Engineer: The target is globin-1-like isoform X1 from Coccinellini, possibly just one domain of it.

Target sequence: MGIIYSLLGWSASEDEPDPILGLTPREIKRVKVSWARATADPTKLGANVMMSVFCRLFDKYPEYKKLFPFKDVPDEELKNNMKFKVHCSSVVYNLNQIIDSLDNSELVLGMLDKLATNHIKHNAPHEGFLNIQGIIEDVLRPLNNDEEMKIWSKLLTVAMNYASNKMVEEKKN

Starting minibinder: SSSSGLTPEERRRRLRQIERKLRALNRLMDEFRRAIREARARGDEELARYFQKAMGENYQFNMPFILIELAAL

Predicted structure:
Amino acid sequence: MGIIYSLLGWSASEDEPDPILGLTPREIKRVKVSWARATADPTKLGANVMMSVFCRLFDKYPEYKKLFPFKDVPDEELKNNMKFKVHCSSVVYNLNQIIDSLDNSELVLGMLDKLATNHIKHNAPHEGFLNIQGIIEDVLRPLNNDEEMKIWSKLLTVAMNYASNKMVEEKKN
Amino acid sequence: SSSSGLTPEERRRRLRQIERKLRALNRLMDEFRRAIREARARGDEELARYFQKAMGENYQFNMPFILIELAAL
């Protein structure tokens, strides 16, 4: 098997998937560039990416809004509400840290562990990680080509399944 | 010792990344502080306490990971 890959001229280091994240170094670089592009212009989808994600989340899953201190703010007023804006800025910063750390998958797992713990602390359902994935992908889709979206979907599937499963495991203890 | 097999150039690049993360965290903390001041100027102490708690939670989430990266250098 190793001889066949050598005959194909493949570079194992750039095309070998990380055993934890399942992304190759080439795919990780692509995701970092994609995220930097999505957050580069504050007049486009910078912090507004997460405002769009949460507005869509609450439209599709109205029960999730009840978990937030802005639950009584009408949906059409959320984007101008200070609690919502600060929350979304905080989430964007946290995602920036995760994306910046993708070449250190053990650090990423630590961040996901703490994210899961915080969700337990706030009585959030573990399914929330699974349900928000499609919404994130829909918000990113206009900003990315099909190849980039496949990489995003792979990353998000691993991360969201890990965080959701971590919540389930920690609730049993 | 931080002899982890990093070249001097790789160490400097990682230090620059850590510095960017710290500057971004400080900018976020400044956003929280401004929100707190605005809430207090309006007499809304409940909102000010909400932002103060949110600021602390974000800092406690993020700073340990930055320190871990720094310690690995």

Analyst: All structures and binding effects here come from computation, not measurement.

Engineer: The first mutant changes the binder's K to A at position 21 and L to W at position 47. Is binding better, or not?

Analyst: It's predicted to be worse. In helix 1, K21 lies against the target's Q97 and D100, whereas alanine keeps only the backbone hydrogen bond to target Y93. In helix 2, W47 meets target K83 just as leucine does. Losing lysine's reach may be the cost, but the replacements aren't separated.

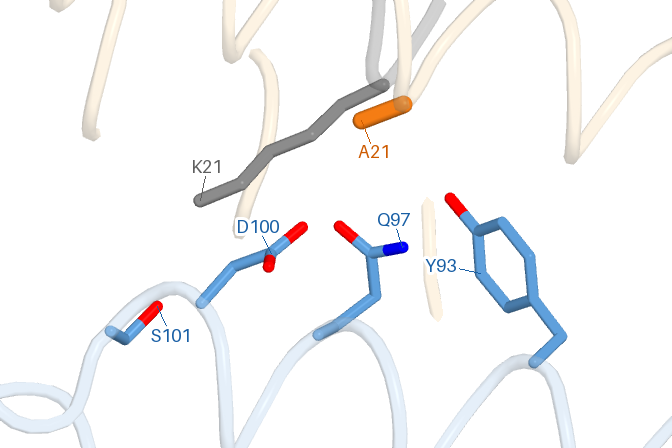
K to A at position 21 near target Y93, Q97 and D100, with the old side chain gray, the new one orange and target residues blue. These views use one predicted model apiece and draw its polar contacts as dashes; the text counts only contacts that most of the models share.

Engineer: Is A to R at position 35, in helix 1, an improvement over the starting design?

Analyst: No, it's predicted to be on par. Alanine grazes the target's M82, and arginine only brushes L45, M82 and V86. Those greasy side chains offer its charge no partner.

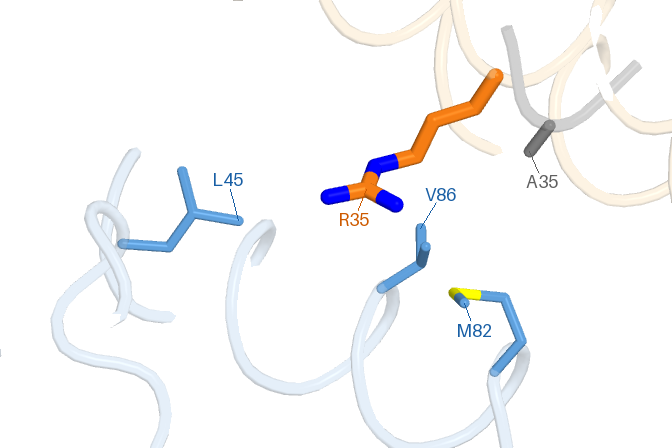
A to R at position 35, with target L45, M82 and V86.

Engineer: Are L to P at position 25 and Q to M at position 60 tolerated without loss of affinity?

Analyst: No, predicted affinity falls sharply. L25 rests on the target's Y93, while proline makes no lasting contact and may distort helix 1. In helix 2, M60 loses Q60's backbone hydrogen bond to target K114. Either could contribute.

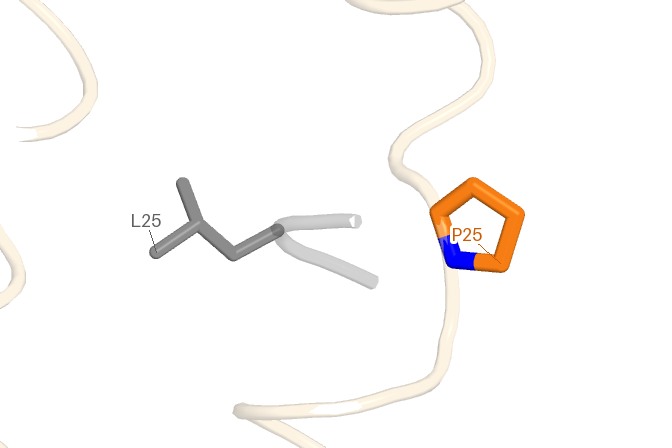
L to P at position 25, with the old binder laid onto the new pose and no target residue near enough to draw.

Engineer: Is binding better after A to L at position 35?

Analyst: Better, yes, in the prediction. Where alanine hardly reaches the target's M82, leucine packs against its L45. Binder E46 also gains a salt bridge to target K83, and Y50 a hydrogen bond to that residue's backbone, though some packing elsewhere goes. Given arginine's result, the patch seems to reward nonpolar bulk rather than length alone. This mutant becomes the reference, the design to beat.

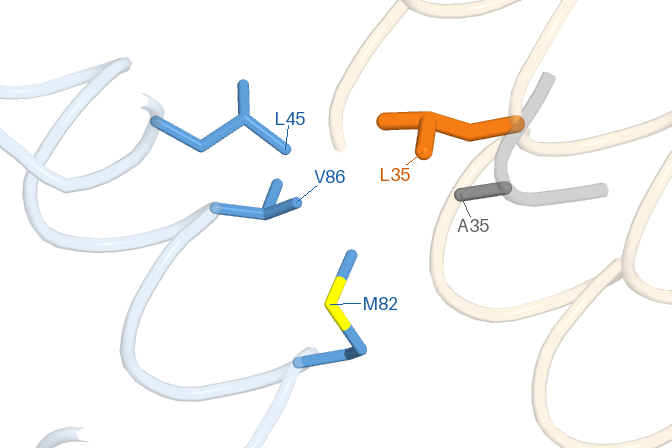
A to L at position 35, with target L45, M82 and V86.

Engineer: Do K to I at position 21 and L to A at position 25 improve on the reference?

Analyst: No, they're a large predicted step backward. I21 still touches the target's Q97, but loses lysine's contact with D100 and its hydrogen bonds to Y93 and S101. A25 lets go of target Y93 altogether. Both plausibly loosen this stretch of helix 1.

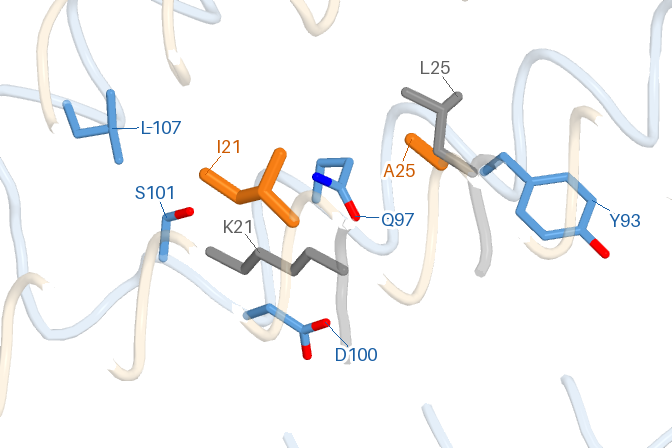
K to I at position 21 and L to A at position 25, with target Y93, Q97, D100 and S101.

Engineer: Does the binder tolerate L to W at position 28 with F to T at position 65?

Analyst: Yes, with predicted affinity about unchanged. In helix 1, W28 extends leucine's contact with the target's Y93 to S89 and S90. In helix 2, T65 keeps phenylalanine's contacts with target L107 and M111, loses G110, and hydrogen-bonds to K114 instead of packing there. A gain may offset a loss, or both may be neutral. The reference stays.

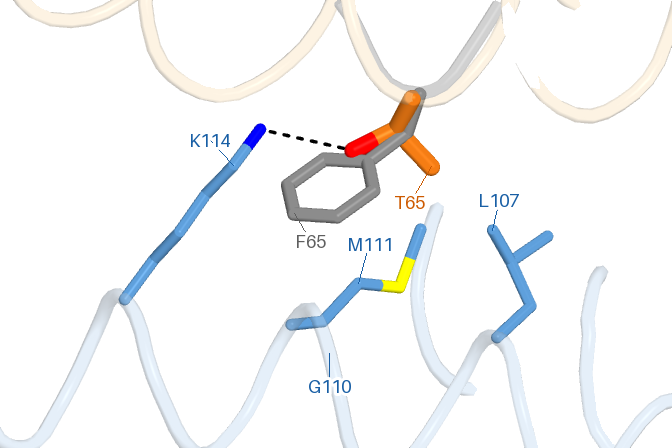
F to T at position 65, with target L107, G110, M111 and K114.

Engineer: Is binding better with A to G at position 24 and E to P at position 31?

Analyst: No, it's predicted to be much worse. A24's faint contact with the target's Y93 disappears, and P31 skims target L45 as glutamate does. Glycine and proline both tend to destabilize helices, so I suspect a disturbed helix 1. The salt bridge from binder E46 to target K83 also goes.

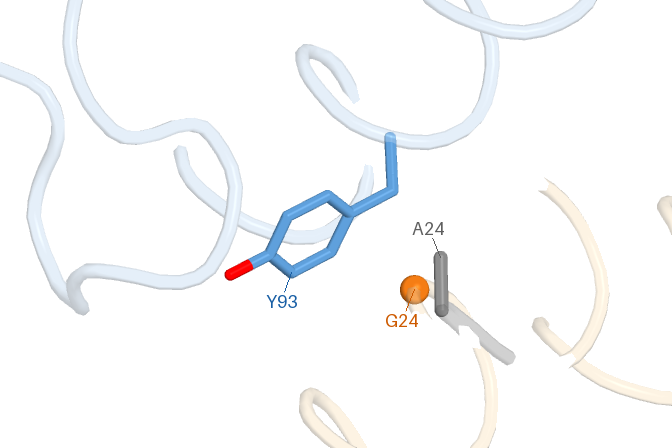
A to G at position 24, with target Y93.

Engineer: Is the mutant with Y to E at position 50 and F to Y at position 65 an improvement?

Analyst: No, the prediction is a major setback. In helix 2, Y50 covers the target's P69, K83 and V86. Glutamate forms a salt bridge with K83 but abandons the other two, and binder E46 loses its own bridge. Y65 keeps phenylalanine's contacts and adds a hydrogen bond to the target's G110 backbone. The new polar bonds apparently can't repay lost packing or the cost of burying a hydroxyl.

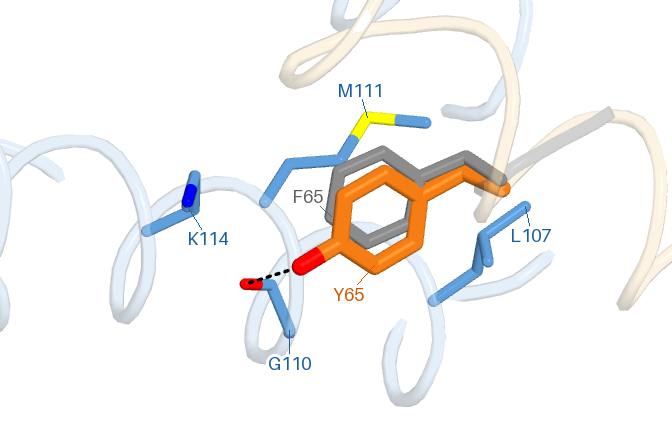
F to Y at position 65, with target L107, G110, M111 and K114.

Engineer: Is F to R at position 51 tolerated, together with F to Y at position 65?

Analyst: No, predicted affinity drops steeply, and the pose is too uncertain to read new contacts from. In the reference, helix 2 sets F51 against the target's M82 and V86, a poor place for a charge. That may explain it, but tyrosine at 65 appears in both of these mutants and could share the blame.

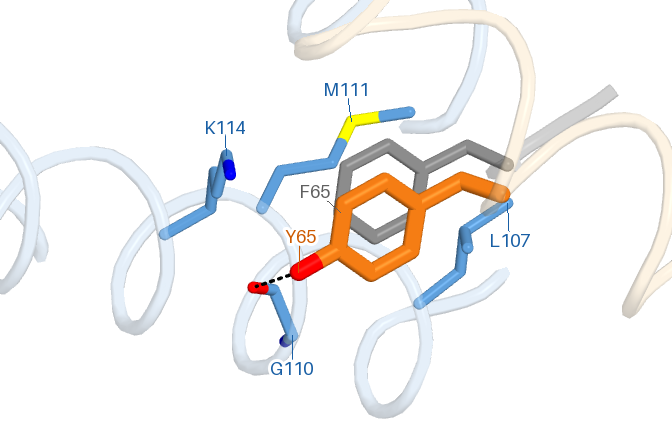
F to Y at position 65 in this mutant, with target L107, G110, M111 and K114.

Engineer: Does L to Y at position 47 make binding better?

Analyst: Not better; it's predicted to be essentially unchanged. Tyrosine keeps leucine's contact with the target's K83, adds M82 and hydrogen-bonds to N81. The contacts don't explain why that brings no gain.

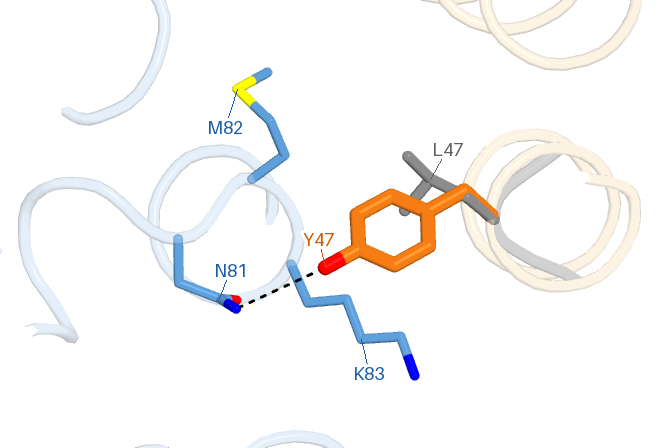
L to Y at position 47, with target N81, M82 and K83.

Engineer: Do E to K at position 46 and Q to H at position 60 beat the reference?

Analyst: No, they're predicted to be a step backward. Lysine at 46, in helix 2, breaks the salt bridge to the target's K83 and brings a like charge nearby. H60 retains the backbone hydrogen bond to target K114, so the charge reversal is the likelier cause.

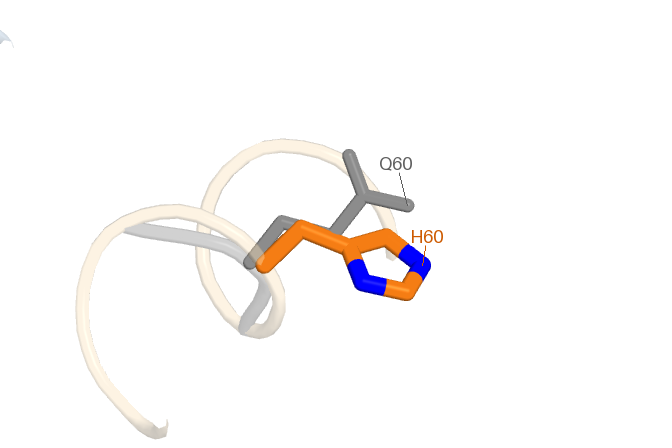
Q to H at position 60, with no target residue close enough to be shown.

Engineer: Can the binder take Q to P at position 17 and E to W at position 31 without losing affinity?

Analyst: Yes, and predicted affinity even improves. Position 17, in helix 1, has no stable target contact either way. E31 only skims the target's L45, whereas tryptophan spreads over T43, V86 and S89. That broad ring is the plausible source, though proline's effect isn't isolated. Both replacements enter the reference.

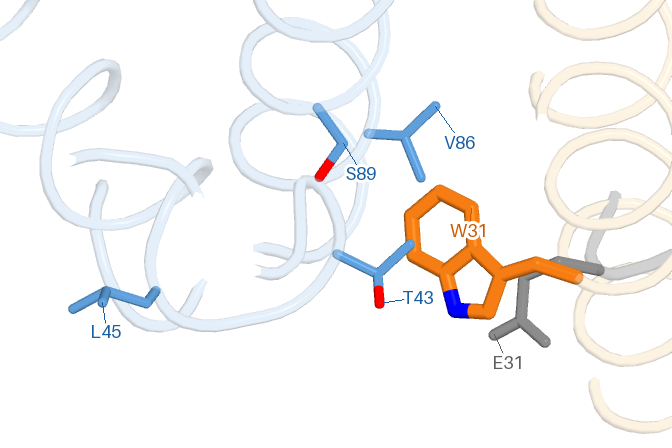
E to W at position 31, with target T43, L45, V86 and S89.

Engineer: Is binding better after L to D at position 47 and F to Y at position 61?

Analyst: No, it's computed to be about the same. D47 trades packing on the target's K83 for a salt bridge to it. In helix 2, Y61 keeps phenylalanine's contacts with target N94, K114 and L115, and also touches M111, hydrogen-bonding to its backbone. Burying polar groups costs them water, which may cancel those gains.

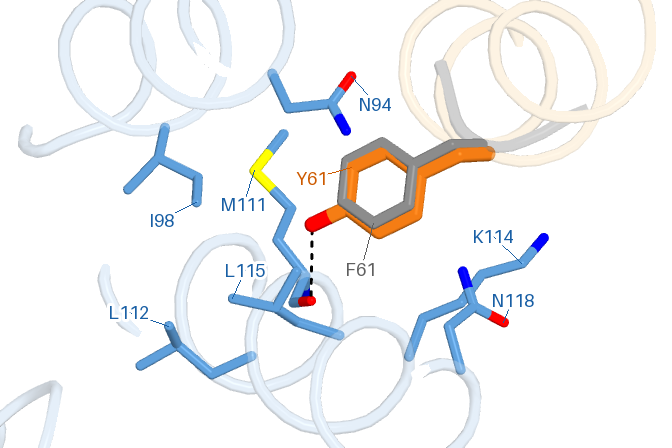
F to Y at position 61, with target N94, M111, K114 and L115.

Engineer: Are L to N at position 28 and F to M at position 32 an improvement?

Analyst: No, a predicted step down. In helix 1, N28 still meets the target's Y93 and M32 still meets its V86, while binder N58 loses a hydrogen bond to target N94. A polar amide and a flexible methionine may pack less well than the originals, but the contacts don't settle it.

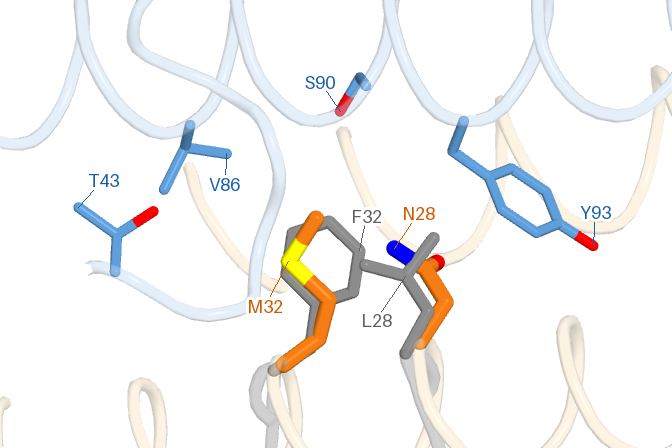
L to N at position 28 and F to M at position 32, with target V86, S90 and Y93.

Engineer: Is affinity preserved with L to F at position 28 and N to H at position 62?

Analyst: Yes, and it's predicted to rise. F28 keeps leucine's contact with the target's Y93 and adds L45, S89 and S90. In helix 2, H62 retains asparagine's hydrogen bond to target N94 and packs against Y93, N94 and Q97, though a backbone bond to Q97 goes. Binder K21 gains a salt bridge to target D100, and N58 switches its hydrogen bond from target N94 to S90. The rings may fill the space around Y93 better, but neither earns the credit alone. This is the new reference.

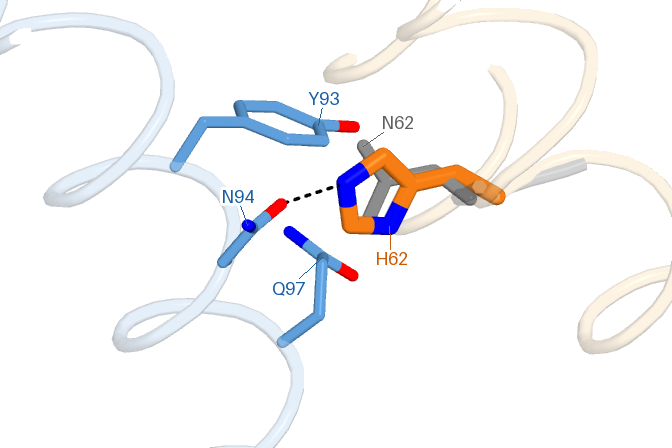
N to H at position 62, with target Y93, N94 and Q97.

Engineer: Is binding better with F to Y at position 28 and Y to M at position 50?

Analyst: No, it's predicted to be worse. Y28 hydrogen-bonds to the target's S89 and S90, keeps Y93 and reaches T43, but leaves L45. M50 holds target K83 but loses P69. The salt bridges from binder K21 and E46 disappear too. The new hydrogen bonds seemingly don't cover those losses.

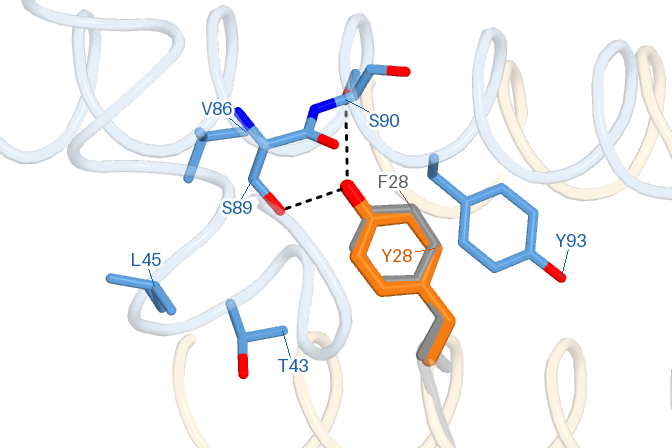
F to Y at position 28, with target T43, L45, S89, S90 and Y93.

Engineer: Does W to Y at position 31 improve on the reference?

Analyst: No, the prediction puts it on par. In the reference, W31 contacts the target's L45, V86 and S89, while tyrosine rests only on T43. The contacts don't explain why this costs so little. Tryptophan stays.

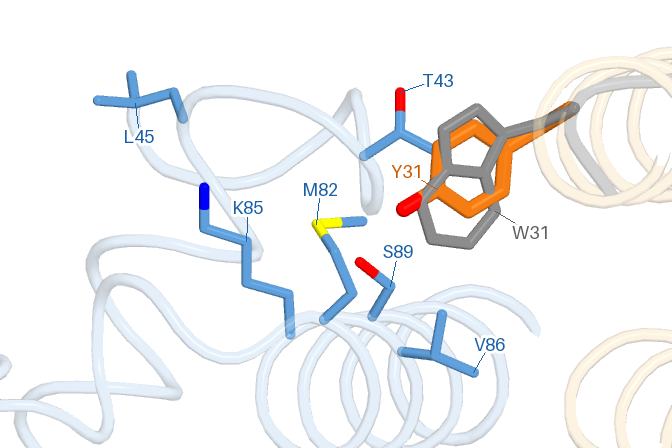
W to Y at position 31, with target T43, L45, V86 and S89.

Engineer: Which design is best overall?

Analyst: The current reference, with a confidently modelled interface and far better predicted binding than the start. It carries Q to P at position 17, L to F at 28, E to W at 31, A to L at 35 and N to H at 62.

Final sequence: SSSSGLTPEERRRRLRPIERKLRALNRFMDWFRRLIREARARGDEELARYFQKAMGENYQFHMPFILIELAAL

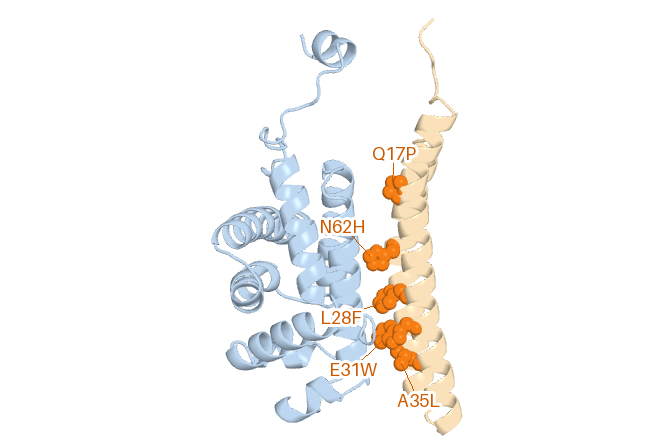
The whole final complex, with the target pale blue, the binder pale orange and side chains that differ from the start as orange spheres.

Engineer: What does this target want from a binder?

Analyst: The predictions favor broad, mostly nonpolar coverage of the target's L45, M82, V86, S89 and Y93. Helix 1 supplies it with leucines at 25 and 35, phenylalanines at 28 and 32, and tryptophan or tyrosine at 31. Helix 2 adds Y50 against target P69 and K83, F51 against M82 and V86, and rings at 61 and 65 against the target helix running from L107 to L115.

Around that, they favor lysine at binder position 21 for target D100, glutamate at 46 for target K83, and histidine at 62 for target Y93, N94 and Q97. Position 47 looks permissive.

They disfavor proline or glycine in the contacting stretch of helix 1, shortening 21 or 25, a positive charge at 46, charges at 50 or 51, and possibly tyrosine at 65, though all these lessons come from paired replacements. Extra hydrogen bonds alone don't reliably improve predicted binding, whereas every improved mutant adds nonpolar packing.